# A nanobody at the surface of a Flammeovirgaceae response regulator

The starting design is a nanobody (VHH) that sits against a helical stretch and nearby loops of its target, a response regulator from Flammeovirgaceae. Nothing was measured: all structures and effects on binding are computed predictions.

Target sequence: MDNNNYLIVEDQDIETMVTSRLIKKWFPDLVSTEKRNGKEALEYLSNSKNKFPGMIMVDLIMPIMDGFEFLERYDKTFHSKHPNTIVIVFTTSINPRDKTKALSFKCVSGFLEKPIGKDELMKVLK

Starting nanobody: QVQLVESGGRLVQTGGSLRLSCAASGDTIIIHYMGWFRQAPGKEREFVAAIYIRTGTTYYADSVAGRFTISRDNAKNTVALQMNSLKPEDTAIYYCAASVSSSSGYLTQYWGQGTQVTVSS

Numbering runs sequentially along each chain, not by an antibody scheme. The binder's Tyr33, Phe37, Phe47 and Tyr59 cover the target helix from Asp13 to Leu22. In CDR3, Ser99 hydrogen-bonds to target Glu15, while Leu107 and Gln109 make backbone hydrogen bonds to target Gln12. His32, in CDR1, rests on target Thr92.

## The helix face and its neighbouring loops

Were the binder to take on Y59R+A98V+L107V, the predicted result would be a large loss of binding. Originally, Tyr59 lies against target Val18 and Leu22, Ala98 grazes target Ile14, and Leu107 meets target Gln12, Glu15 and Thr92. The mutant cannot be placed reliably, and no single substitution can be blamed. The starting design remains the baseline, the best design so far.

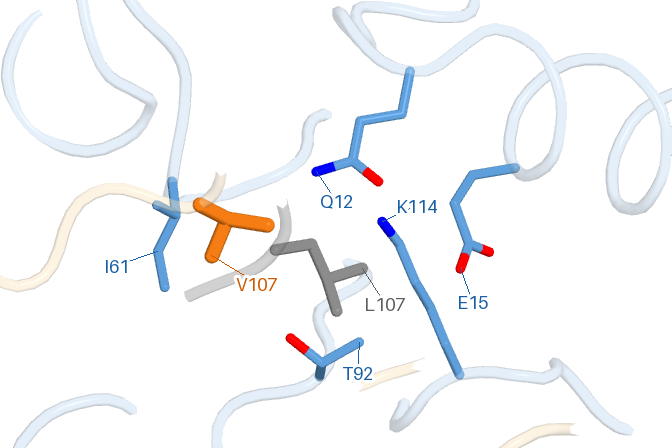
L107V, with the old side chain in gray, the new one in orange, and target Gln12, Glu15, Ile61, Thr92 and Lys114 in blue. Here and below, any dashes link polar atoms that lie close in one sampled model; only those that persist from model to model count as bonds in the text.

Versus the baseline, the S99A mutant is predicted to be a much weaker binder. Alanine lacks the hydroxyl that bonds to target Glu15 and offers little packing in return. That is a plausible cause, though the mutant has no dependable pose to check it against.

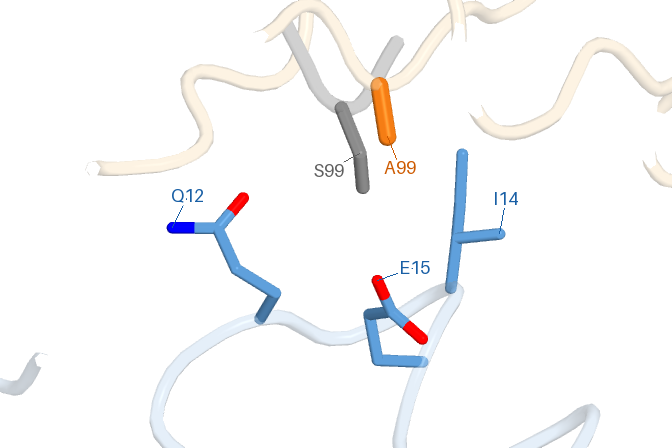
S99A beside target Gln12, Ile14 and Glu15.

The computed binding call for G35M is a loss. The binder's Gly35 only brushes target Ile14, and there may be no room for methionine. The mutant's placement is uncertain, so crowding remains an inference.

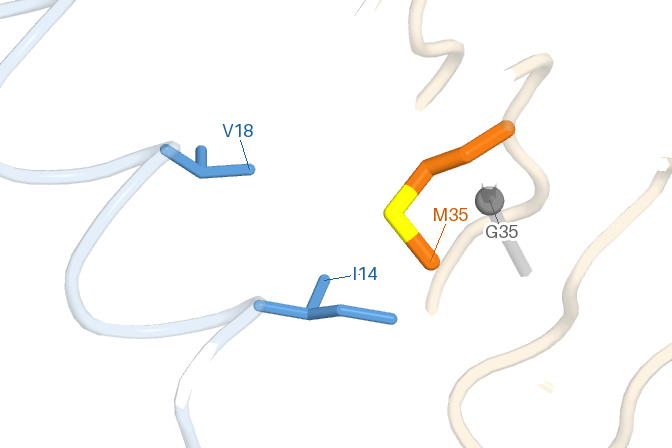
G35M with target Ile14 and Val18.

In terms of predicted binding, H32L is a large step backward from the baseline. His32 leans on target Thr92, whereas the leucine mutant finds no convincing fit. A side chain unable to donate a hydrogen bond may be poorly suited to a spot so near target Glu15.

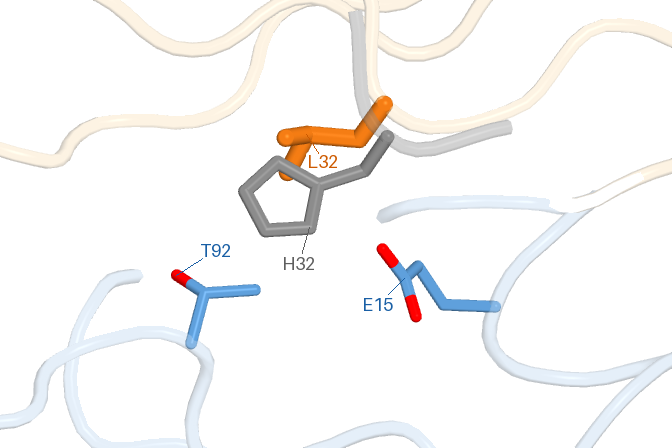
H32L near target Glu15 and Thr92.

## The CDR2 edge

Introducing T55D is predicted to improve binding, and this mutant becomes the baseline. Neither threonine nor aspartate keeps a lasting contact with the target, so direct contacts do not explain the gain.

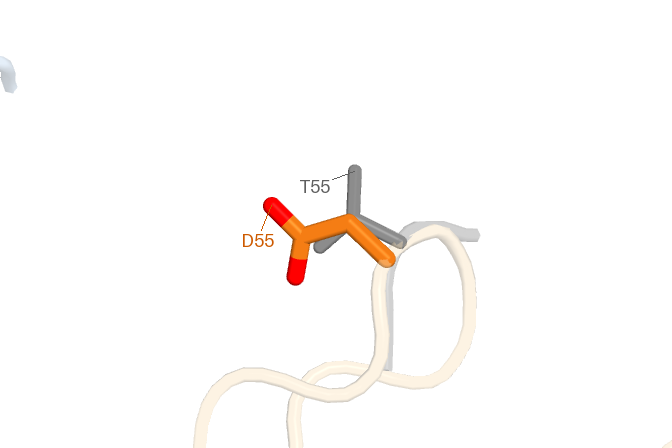
T55D, with no target residue close enough to draw.

## Around target Glu15

Against the new baseline, S99L is expected to be the weaker binder. Leucine lies against target Gln12 and Glu15 but gives up serine's hydrogen bond to Glu15. The binder's His32 also loses the contacts it has in this baseline: a hydrogen bond to target Glu15 and packing with target Thr92 and Lys114. Added packing elsewhere on target Ile14 apparently does not compensate.

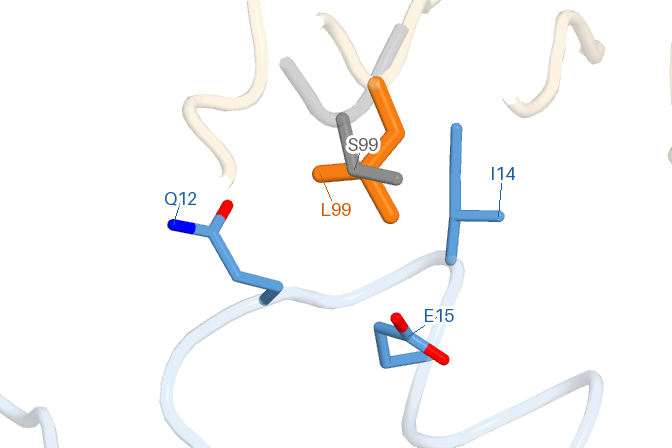
S99L alongside target Gln12, Ile14 and Glu15.

For S99K, the modelled binding call is a large loss. Lysine might seem a natural partner for target Glu15, yet no trustworthy complex emerges. Its long, charged side chain may not fit where serine makes a short polar link.

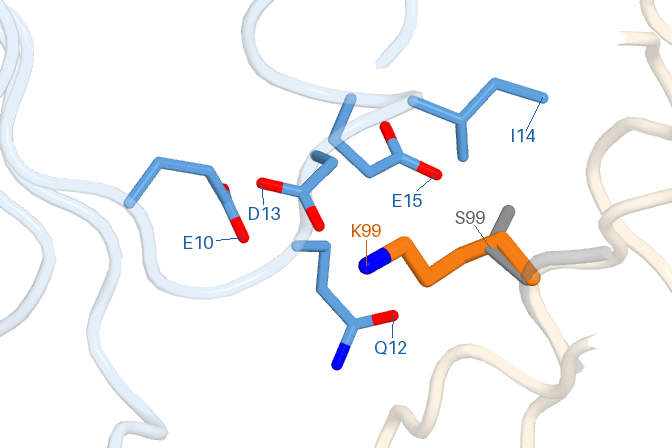
The S99K mutant laid onto the earlier design's pose, with target Glu10, Gln12, Asp13, Ile14 and Glu15.

For predicted binding, H32W is neither a gain nor a loss, and the baseline stays. Tryptophan keeps contact with target Thr92 and Lys114 and reaches Pro115, but binder positions 32 and 99 both lose their hydrogen bonds to target Glu15. The broader ring may roughly repay the lost polar contacts.

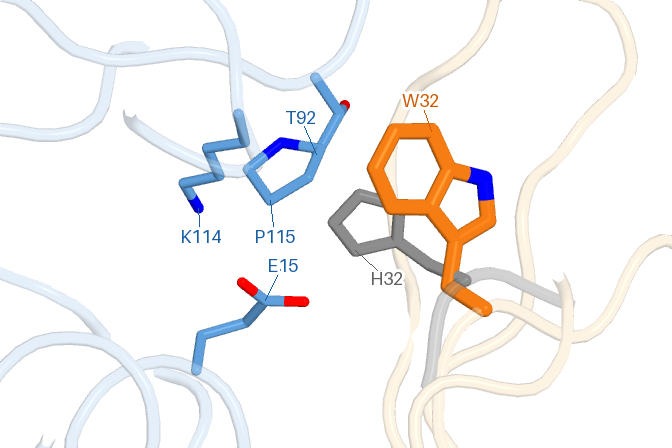
H32W among target Glu15, Thr92, Lys114 and Pro115.

Were the binder to adopt Y33R, modelled binding would fall sharply. Tyr33 spreads across target Ile14, Glu15 and Val18, while the arginine mutant has no well-defined pose. This partly hydrophobic patch probably suits an aromatic ring better than a charge.

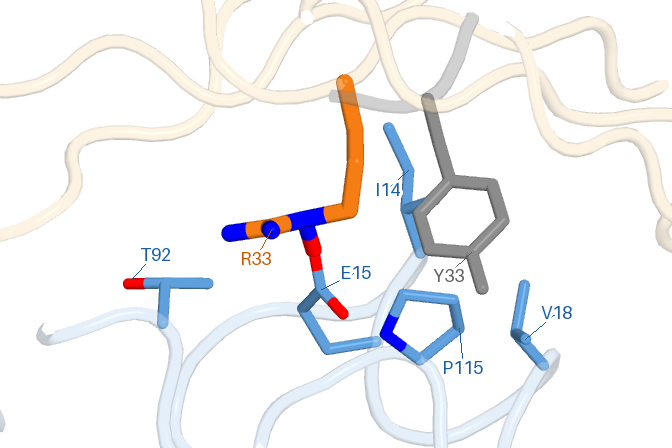
Y33R with target Ile14, Glu15, Val18, Thr92 and Pro115.

Compared with the baseline, H32R is predicted to be the stronger binder, and it is carried forward with T55D. Arginine still rests on target Thr92 and replaces histidine's hydrogen bond to target Glu15 with a salt bridge. That charge pairing likely outweighs the lost packing with target Lys114.

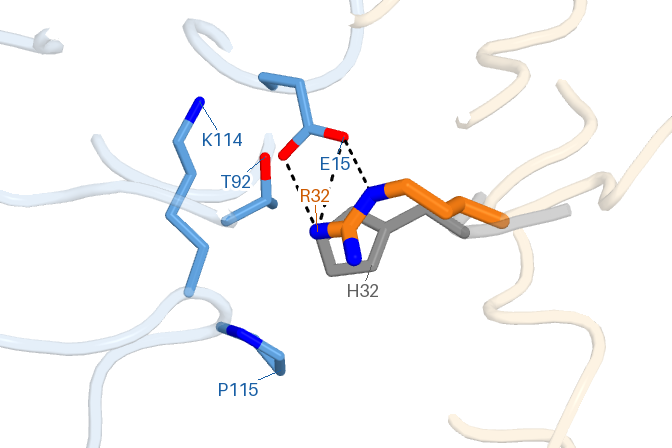
H32R beside target Glu15, Thr92, Lys114 and Pro115.

## CDR3 along target Gln12

The predicted binding call for T108R is no change, so it is not kept. Both side chains merely skim target Gln12, which suggests that this position contributes little.

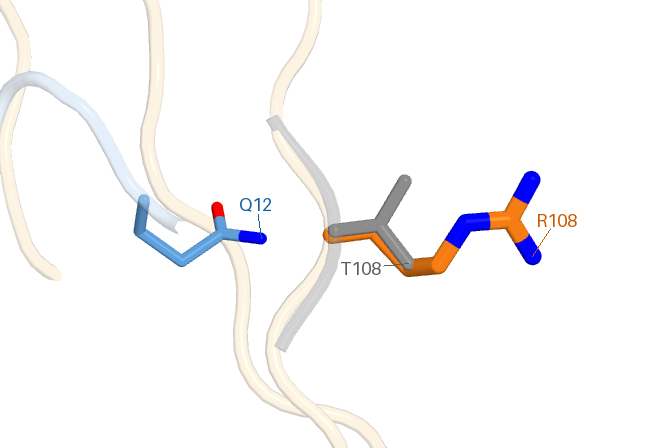
T108R near target Gln12.

In computed binding, L107E is an improvement over the baseline, and it is kept. Leucine's contacts with target Gln12, Glu15 and Thr92 give way to glutamate lying against target Ile61. Contacts shift along CDR3: Ser99 now touches target Gln12 and Val100 gains a backbone hydrogen bond to it, while Gly105 and Gln109 lose backbone bonds and Tyr106 leaves target Ile61. The loop may settle more favorably, but this mixed exchange does not clearly explain the gain.

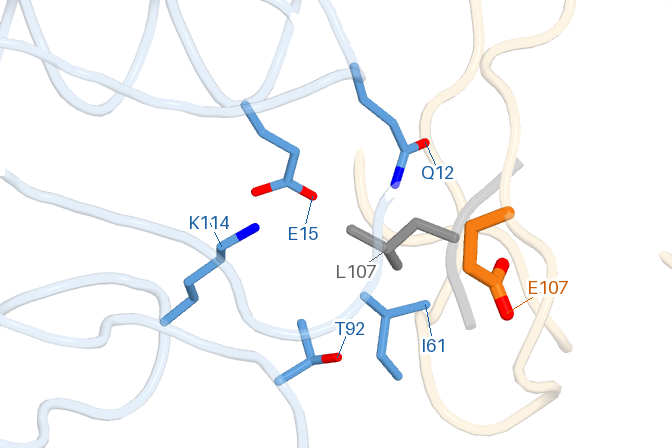
L107E with target Gln12, Glu15, Ile61, Thr92 and Lys114.

Adding S99L+Y106R+Q109T is predicted to improve binding, and all three join the baseline. Leu99 trades the hydrogen bond to target Glu15 for packing that extends to target Ile14. Arg106 reaches target Ile61, which the tyrosine had left. Thr109 hydrogen-bonds to target Gln12, giving up glutamine's hold on target Asp13 and Ile14.

Elsewhere, some helix packing is lost, but hydrogen bonds involving backbone atoms now link binder Arg32, Gly105 and Glu107 to target Lys114, Thr92 and Gln12, respectively. No substitution can be credited alone. Since S99L by itself hurt an earlier baseline, either its effect depends on its neighbours or they outweigh its cost.

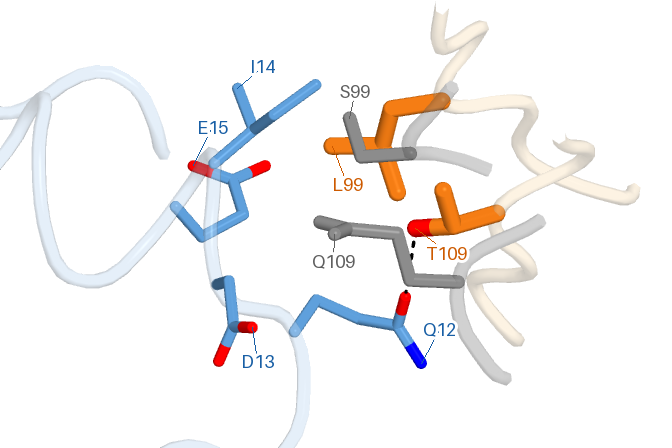
S99L+Q109T beside target Gln12, Asp13, Ile14 and Glu15.

## The helix and the acidic patch beside it

Relative to this baseline, the R32I+Y33D+Y59T mutant is expected to bind far more weakly. Ile32 still touches target Thr92 but forfeits the salt bridge to target Glu15. Asp33 brings a negative charge close to that same glutamate and loses target Val18. Thr59 keeps target Val18 but exchanges target Leu22 for Arg21. Replacing attraction with repulsion probably contributes, although the individual effects cannot be separated.

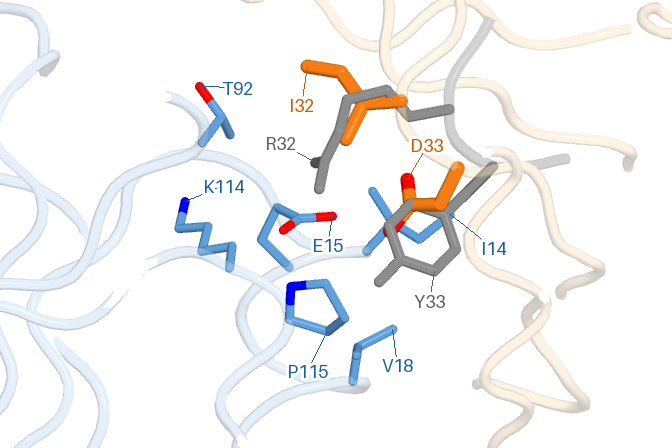
R32I+Y33D with target Ile14, Glu15, Val18, Thr92, Lys114 and Pro115.

The modelled binding call for E107R is a loss. In the current baseline, Glu107 forms a salt bridge with target Lys114 while sitting near the target's acidic Glu10, Glu15 and Asp59. Arginine pairs with those acids and target Asp11, which looks attractive. However, it also approaches the positive Lys114, and the binder's Arg32 loses its bond to that residue's backbone. These costs may dominate, though the contacts alone would not foretell the result.

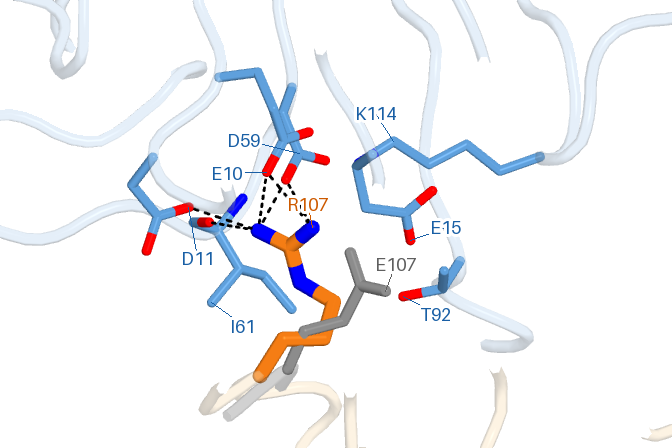
E107R among target Glu10, Asp11, Glu15, Asp59 and Lys114.

## The whole interface

The best design carries H32R+T55D+S99L+Y106R+L107E+Q109T. It is predicted to bind far better than the start, and its interface is modelled with confidence.

Final nanobody: QVQLVESGGRLVQTGGSLRLSCAASGDTIIIRYMGWFRQAPGKEREFVAAIYIRDGTTYYADSVAGRFTISRDNAKNTVALQMNSLKPEDTAIYYCAALVSSSSGRETTYWGQGTQVTVSS

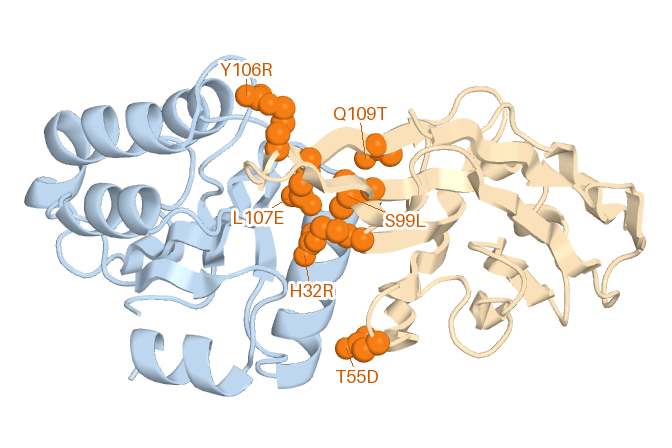
The final complex, with the target in pale blue, the binder in pale orange, and side chains that differ from the start as orange spheres.

The predictions favor aromatic cover for the target helix, supplied by binder Tyr33, Phe37, Phe47 and Tyr59, with framework Asp62 pairing with target Arg21 and Lys24. At binder position 32 they favor arginine, which reaches target Glu15 while resting on Thr92. They also favor acidic side chains at binder positions 55, for unclear reasons, and 107, where glutamate ends up paired with target Lys114. In CDR3, hydrophobic Leu99, long Arg106 and small, polar Thr109 are favored as a set, engaging target Gln12, Ile14 and Ile61.

On the binder, the predictions argue against an aliphatic residue at 32, a charge in place of Tyr33, bulk at Gly35, and alanine or lysine at 99. Nor do they favor positive charge wherever a target acid is near: it helps at position 32 but hurts at 33, 99 and 107.